# Side-chain swaps in a minibinder for an AraC effector-binding domain-containing protein

The target is an AraC effector-binding domain-containing protein from Donghicola.

Target sequence, possibly a single domain: MSDVTITEKPAMTLVGMHHRGPYPEMGGVYQKVAGIISEQGLWPQIQGAIGAAWDNPDLVAAADLRSFAGFHVADDFDAPEGLDLLHLQGGEHAELLHIGPYEGLRSVYGYLMGDWFPKSGRQHADAPTYEVYLNDPTTTAPADLKTLICAPLAA

Starting binder sequence: SDLFKLKQRLFFLVEFIHYYAEQPDKSELDKLLEKYFEEIKKLTKKLGFEKEGEEFFKKIREALKKNEAEGAIKVVKDFFNKVEKKFN

This is the structural model for those sequences.
């Protein structure tokens, strides 16, 4: 597990779909988004894949969990019919790199949110924590997957 | 808002309990738990939940003393739901 770093990040615009429901369904939501991007010839404008989530599944019923399956685009991107835009604020973020299978993310969140945050003297902003998927899971062995967890910090 | 801050602290407390269960040495984590309780207590006082908050802290301490992380998480979920009902 890498160290948590505090990084000044630019604001970002995501194109994708909001999802209300169990987080394991996000793969299917990403497939729908990717289908529209392919159909519209938009892949050259995609800078990366970013997923956001608002709710703790231990506290919120699975049917009510809120997430966004997104792709990073330019701020002036014109979303095609069927997709939504989500703006992620700039500013300081706590970042933690996870190298390994997605199953290992559970322990990473426990450490970041449960142990690091209360010791840091910092507070999470009123904005979602998000994951930047740094390599392609369809061509990368699970042990080599790289996921950057980004928690926006309150000013 | 204080309500938003309370919900956020409960979110993080759930994550803390998961982390707590995975650690072989609890001694520093017991200190961190009390720090969570101090912060939550300030918010429950402001929001008119002081009695419910004290009962909540007692139940969490009892569950974690018995190494019952799932039971502790359920206590947090029940308290979270009480907060939701009162202000919505």
């Amino acid at each position: 597990m890498s160290d948590v770093t505090i990084t000044e990040k630019p604001a970002m615009t995501l194109v994708g779909m909001h999802h209300r429901g169990p987080y394991p369904e996000m793969g299917g939501v990403y497939q729908k988004v990717a289908g529209i991007i392919s159909e519209q010839g938009l892949w050259p404008q995609i800078q990366g894949a970013i997923g956001a989530a608002w709710d703790n599944p231990d506290l919120v019923a699975a049917a009510d969990l809120r997430s966004f399956a997104g792709f990073h685009v330019a701020d002036d991107f014109d979303a095609p019919e069927g997709l939504d835009l989500l703006h992620l604020q700039g500013g300081e973020h706590a970042e933690l790199l996870h190298i390994g299978p997605y199953e290992g993310l559970r322990s990473v969140y426990g450490y970041l949110m449960g142990d690091w945050f209360p010791k840091s003297g910092r507070q999470h902003a009123d904005a979602p924590t998000y994951e930047v998927y740094l390599n392609d899971p369809t061509t990368t062995a699970p042990a080599d997957l790289k996921t950057l967890i980004c928690a926006p910090l309150a000013a | 808002s204080d309500l938003f801050k309370l919900k956020q602290r409960l979110f993080f407390l759930v994550e803390f309990i998961h982390y707590y269960a995975e650690q072989p040495d609890k001694s520093e984590l017991d200190k961190l738990l009390e720090k969570y309780f101090e912060e939550i207590k300030k918010l429950t006082k402001k929001l008119g939940f002081e009695k419910e908050g004290e009962e909540f802290f007692k139940k969490i301490r009892e569950a974690l003393k018995k190494n019952e992380a799932e039971g502790a998480i359920k206590v947090v979920k029940d308290f979270f739901n009480k907060v939701e009902k009162k202000f919505n």

All structures and outcomes here are computed predictions, with nothing measured in a lab.

## H to K at position 18, E to Q at position 39

With these two swaps, the candidate is predicted to bind far more weakly than the starting design, which remains the baseline. Binder H18, on helix 1, hydrogen-bonds to target D58 and rests against target R106, while binder E39, on helix 2, has no lasting partner. The candidate cannot be placed reliably on the target, so there are no new contacts to explain the loss.

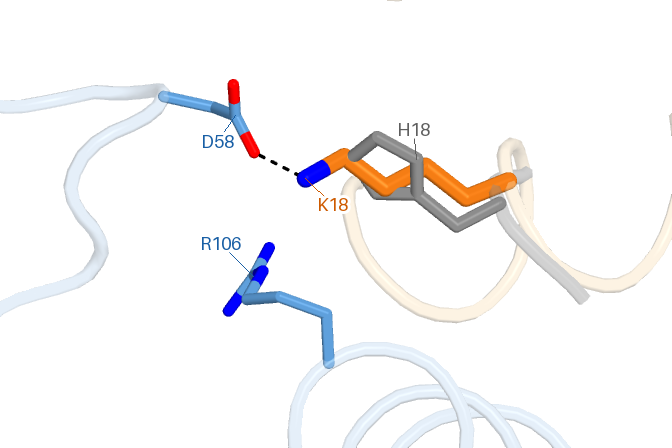
H to K at position 18 beside target D58 and R106, with the old side chain gray, the new one orange and target residues blue. These views use one predicted model apiece and draw its polar contacts as dashes; the discussion ignores those that don't recur across predictions.

## F to Y at position 4, L to G at position 10, F to Y at position 16, Y to K at position 36

These four swaps are predicted to weaken binding greatly and are dropped. In the baseline, binder F4, L10 and F16 meet target D126, L59 (only lightly) and G114, respectively. Binder Y36 hydrogen-bonds to the backbone of target M113 and G114 and leans on P118. No dependable bound arrangement emerges for the candidate. Losing the ring at 36 may matter, as may glycine's tendency to loosen a helix.

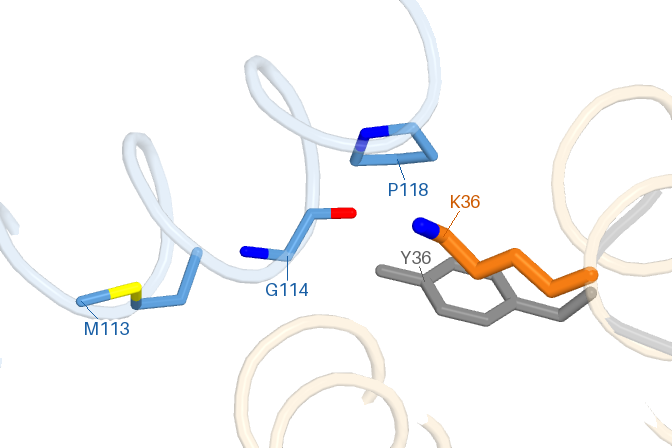
Y to K at position 36, overlaid on the baseline's pose near target M113, G114 and P118.

## E to Y at position 15, E to Q at position 22

This candidate is expected to be a much weaker binder, so the baseline stays. Binder E15 hydrogen-bonds to target N56, forms a salt bridge with R106 and touches M113, although it lies near the target's like-charged D58. Binder E22 hydrogen-bonds to target S107. The candidate's placement is uncertain, perhaps because a bulky ring cannot stand in for the carboxylate at 15.

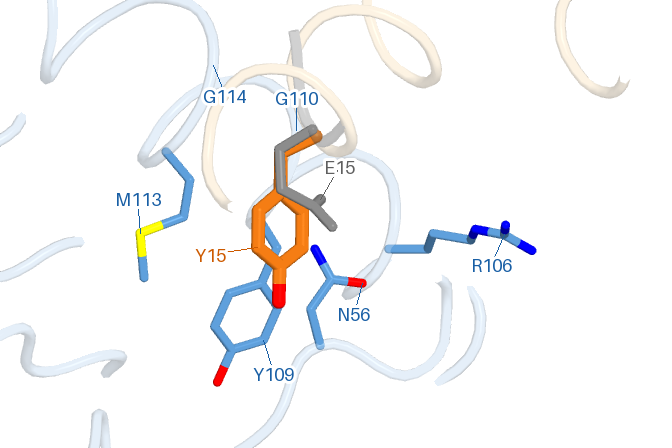
E to Y at position 15, with target N56, R106, Y109 and M113.

## F to L at position 4, F to Q at position 11, E to R at position 15, K to I at position 35

The candidate is predicted to bind more weakly and is set aside. Binder L4 and I35 lose their predecessors' contacts with target D126 and P118. Where binder F11 lies against target D55 and N56, Q11 makes a backbone hydrogen bond with N56 and touches L59. Binder R15 reaches target Y109 and M113 but gives up the polar links to N56 and R106, and binder H18 loses its bond to target D58. The charge reversal at 15 is a plausible contributor.

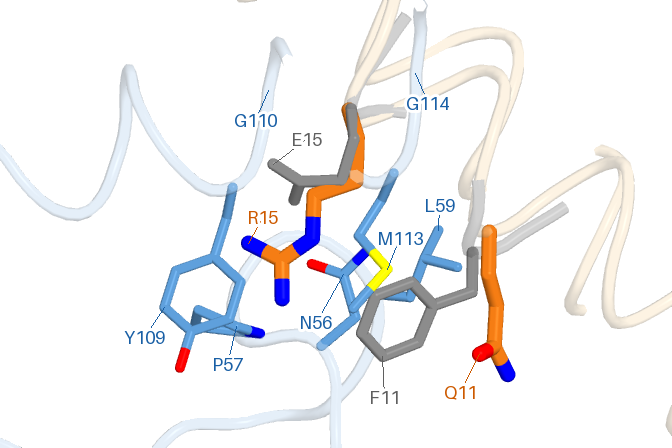
E to R at position 15 and F to Q at position 11, with target N56, L59, Y109 and M113.

## L to N at position 29, K to L at position 77

Together these swaps are predicted to weaken binding sharply, and neither is kept. Binder L29, on helix 2, only grazes target D115, and binder K77, on helix 4, just brushes target D58 and L59. Such faint contacts do not explain why the candidate finds no convincing place on the target.

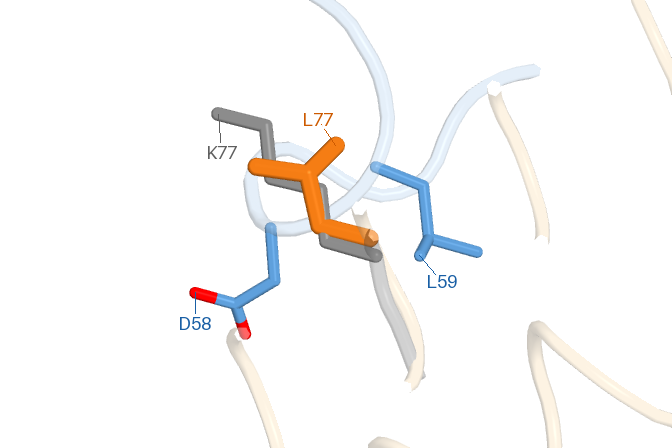
K to L at position 77, near target D58 and L59.

## H to Y at position 18, F to W at position 80

With both rings enlarged, the candidate is expected to be a far weaker binder, and the baseline holds. Binder H18 sits against target D58 and R106, while binder F80, on helix 4, meets L59 in a target loop. Crowding is possible, but the modelled complex is too uncertain to show it.

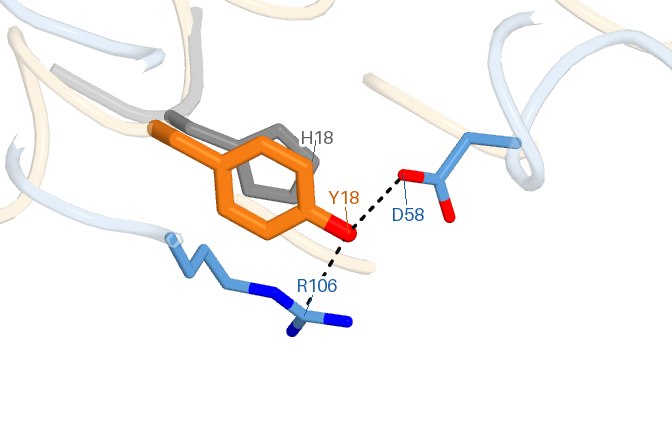
H to Y at position 18, beside target D58 and R106.

## F to N at position 12

This single swap is predicted to strengthen binding, and N12 enters the baseline. Binder F12, on helix 1, presses against target M113, F117 and H124, whereas N12 hydrogen-bonds to the backbone of M113. Binder F11 and K77 gain packing against target M113 and L59, respectively, though binder Q8 loses its bond to the backbone of target H124. A smaller, polar side chain may let the helix settle better than an aromatic ring does.

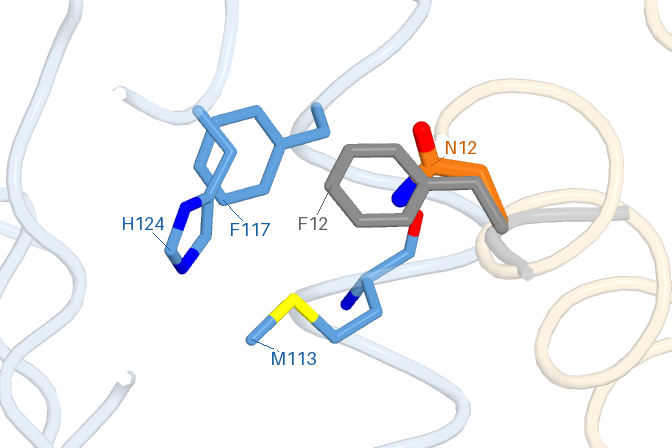
F to N at position 12, with target M113, F117 and H124.

## K to R at position 41

Predicted binding is essentially unchanged, so the baseline keeps K41. Neither lysine nor arginine at this helix 2 position engages the target consistently, and the swap preserves the positive charge, which probably explains the lack of effect.

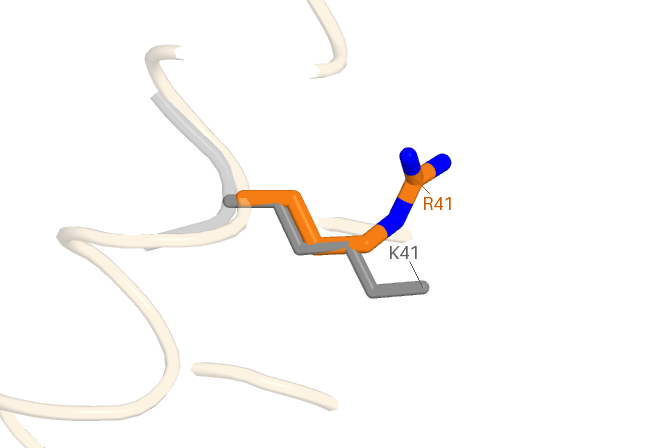
K to R at position 41, with no target residue close enough to draw.

## Y to H at position 36, E to Q at position 39

This candidate is predicted to bind more tightly, and both swaps carry forward. Binder H36 preserves tyrosine's hydrogen bond to the backbone of target G114 and its contact with P118, and now also nestles against G114. Binder Q39, unlike the unengaged E39, touches target P118 and hydrogen-bonds to its backbone. An amide can donate to a backbone carbonyl, as a carboxylate cannot, which may help here.

Elsewhere, binder F4 and K5 pick up target A125 and Q123, while binder N12 and K35 lose their bonds to the target backbone. Q39 also appears in the first candidate, so its value may depend on its neighbours.

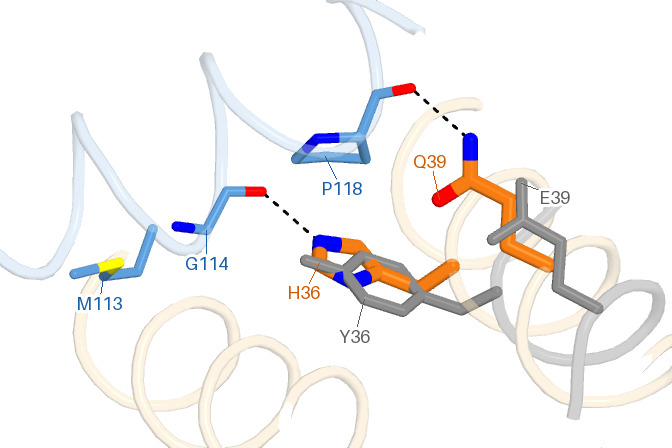
Y to H at position 36 and E to Q at position 39, with target M113, G114 and P118.

## K to A at position 5

The alanine candidate is expected to bind about as well as the baseline, which retains K5. Binder K5 lies along target Q123, whereas A5 scarcely reaches it. This contact near the start of helix 1 seems to contribute little.

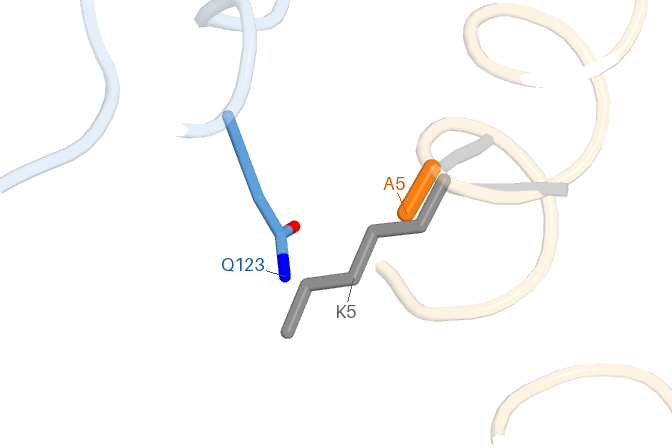
K to A at position 5, next to target Q123.

## E to T at position 15

On its own, this swap is predicted to weaken binding severely, so E15 stays. Binder E15 links target N56 and R106 while lying against Y109 and M113, and with T15 no reliable complex emerges. Threonine is probably too short for those partners, and its branched side chain is also less suited to a helix.

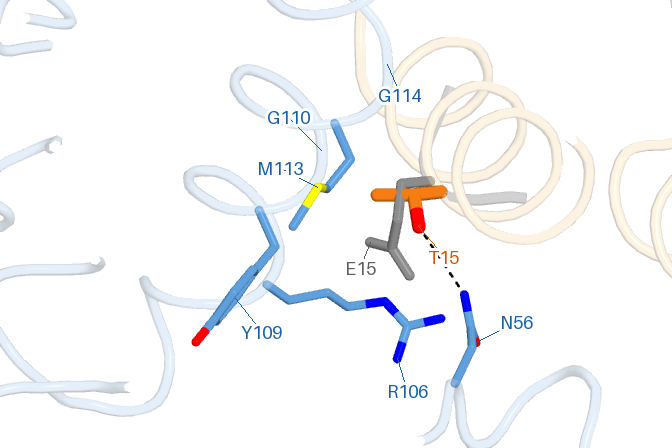
E to T at position 15, with target N56, R106, Y109 and M113.

## K to E at position 5

Reversing this charge leaves predicted binding about the same, and the swap is not adopted. Binder E5 rests against target Q123 just as K5 does. Together with the alanine result, this suggests that neither charge nor length matters much here.

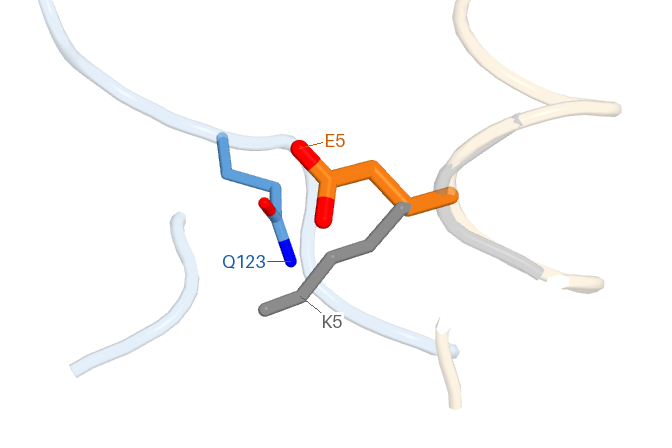
K to E at position 5, next to target Q123.

## E to I at position 15, Y to I at position 19

The candidate with two new isoleucines is predicted to bind much more weakly and is discarded. Its position on the target is unresolved. Isoleucine cannot reproduce binder E15's polar links to target N56 and R106. It also lacks the ring and hydroxyl of binder Y19, which covers target G110, Y111 and D115 and hydrogen-bonds to D115. Given the threonine result, losing E15 could be enough.

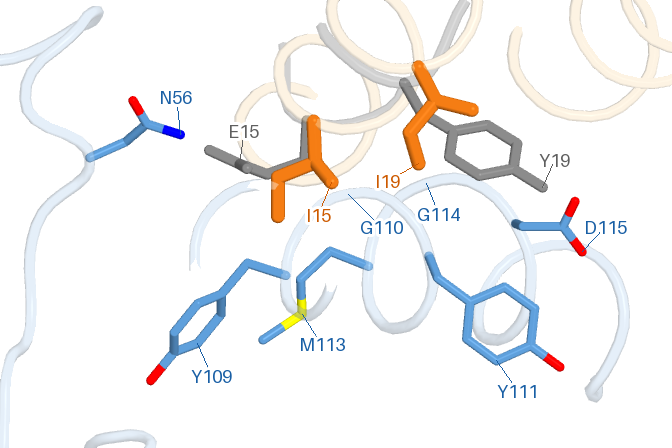
E to I at position 15 and Y to I at position 19, overlaid on the baseline's pose near target N56, G110, Y111, M113 and D115.

## H to Y at position 18, K to I at position 35, N to D at position 67, F to Y at position 80

This combination is expected to be a weaker binder, leaving the baseline in place. Binder Y18 keeps histidine's contacts with target D58 and R106, and binder Y80 touches target V60 as well as L59. Binder I35 retains target P118 but loses K119, while binder loop position 67 has no regular partner before or after. With most contacts surviving, the cause is unclear.

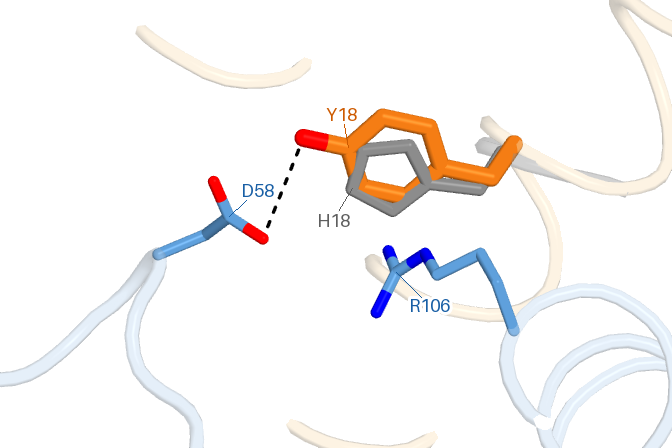
H to Y at position 18, with target D58 and R106.

## F to V at position 11, H to K at position 18, L to V at position 32, F to L at position 49

As a group, these swaps are predicted to strengthen binding, and all four join the baseline. Binder V11 meets target N56 and L59, where F11 meets D55 and N56. Binder K18 replaces histidine's hydrogen bond to target D58 with a salt bridge and leaves R106. Binder V32 only skims the target patch of D115, P118 and K119 that L32 covers, and position 49, on helix 3, stays unengaged.

Binder Y20 gains a hydrogen bond to target D115 as binder Y19 loses one. Binder E22 takes over from E15 in the salt bridge with target R106, and binder E28 pairs with target K119. Smaller hydrophobic residues may permit better charge pairing, but no single swap can be credited. K18 and Q39, unfavorable together in the first candidate, now coexist in the baseline, which shows how much context can matter.

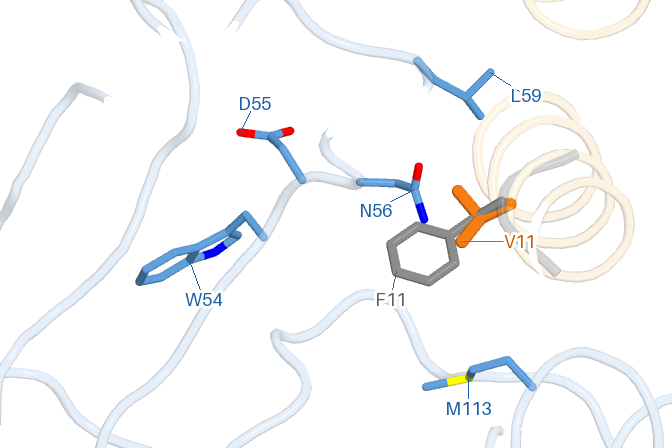
F to V at position 11, with target W54, D55, N56, L59 and M113.

## E to D at position 15

With the shorter acid, the candidate is predicted to bind more weakly, and E15 is retained. Binder D15 still touches target M113 and remains near the negative D58, but loses the hydrogen bond to N56. Since the charge is the same, glutamate's extra reach appears to matter.

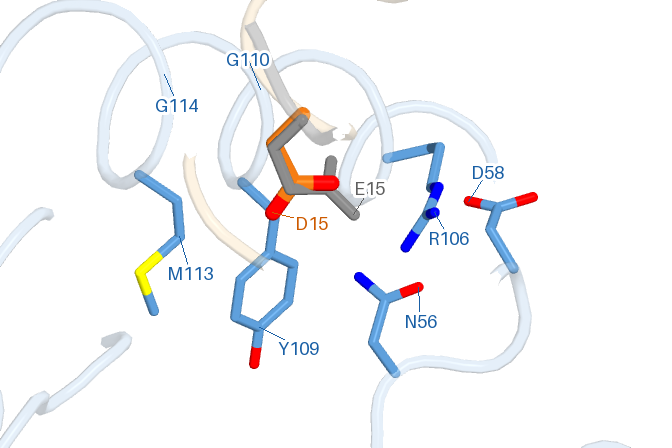
E to D at position 15, with target N56, D58, R106 and M113.

## N to Y at position 12, Y to M at position 19

This pair is predicted to weaken binding by a large margin and is not kept. Binder Y12 extends beyond N12's contact with target M113 to F117 and P118. Binder M19 lies on target G114 and D115, leaving Y19's partners G110 and Y111. Binder E15 regains its salt bridge with target R106, but binder K5 loses target Q123, and binder R9 loses its hydrogen bonds to target R122 and Q123. Renewed bulk at 12 may shift the helix, although the swap at 19 could also be responsible.

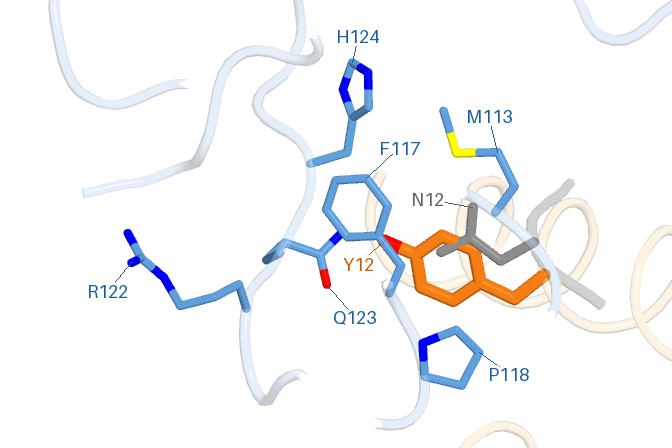
N to Y at position 12, with target M113, F117, P118, R122 and Q123.

## The final design

The best design overall is this baseline: SDLFKLKQRLVNLVEFIKYYAEQPDKSELDKVLEKHFEQIKKLTKKLGLEKEGEEFFKKIREALKKNEAEGAIKVVKDFFNKVEKKFN

It differs from the start by carrying V11, N12, K18, V32, H36, Q39 and L49, and is predicted to bind far more tightly.

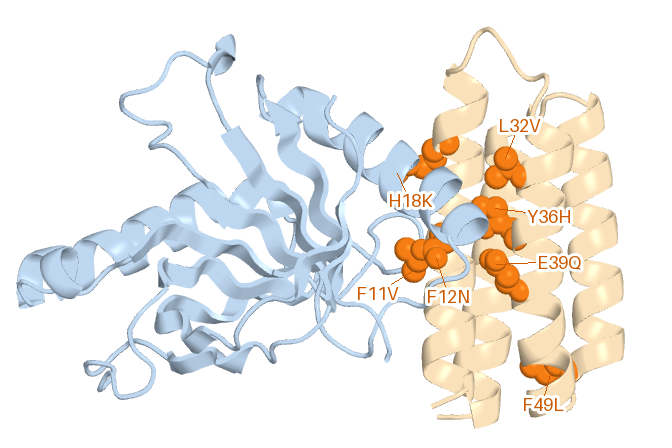
The whole final complex, with the target pale blue, the binder pale orange and side chains that differ from the start as orange spheres.

## What this target wants from a binder

The predictions favor a first helix that spans the target's N56 to L59 loop and its R106 to K119 helix. The clearest preference is glutamate at binder position 15, long enough to hydrogen-bond to target N56 while touching M113. Every candidate that replaces it is expected to be a weaker binder, even with aspartate. Position 12 favors a small polar residue, asparagine, over an aromatic ring.

In the favored design, hydrophobic binder V11, V14 and F80 gather around target L59, and the rings of binder F16 and Y19 lie over target G114 and G110. On helix 2, the hydrogen-bonding side chains of H36 and Q39 meet the target backbone at G114 and P118. Binder K18, E22 and E28 complement the charges of target D58, R106 and K119. These features are modelled together, and none is tested by a single swap.

Positions 5 and 41 tolerate the swaps tried. The predictions argue against replacing E15 or restoring bulk at 12 and, less certainly, against removing the rings at 19 and 36 or enlarging those at 18 and 80. They favor side chains of suitable reach and polarity over ones that simply touch more of the target.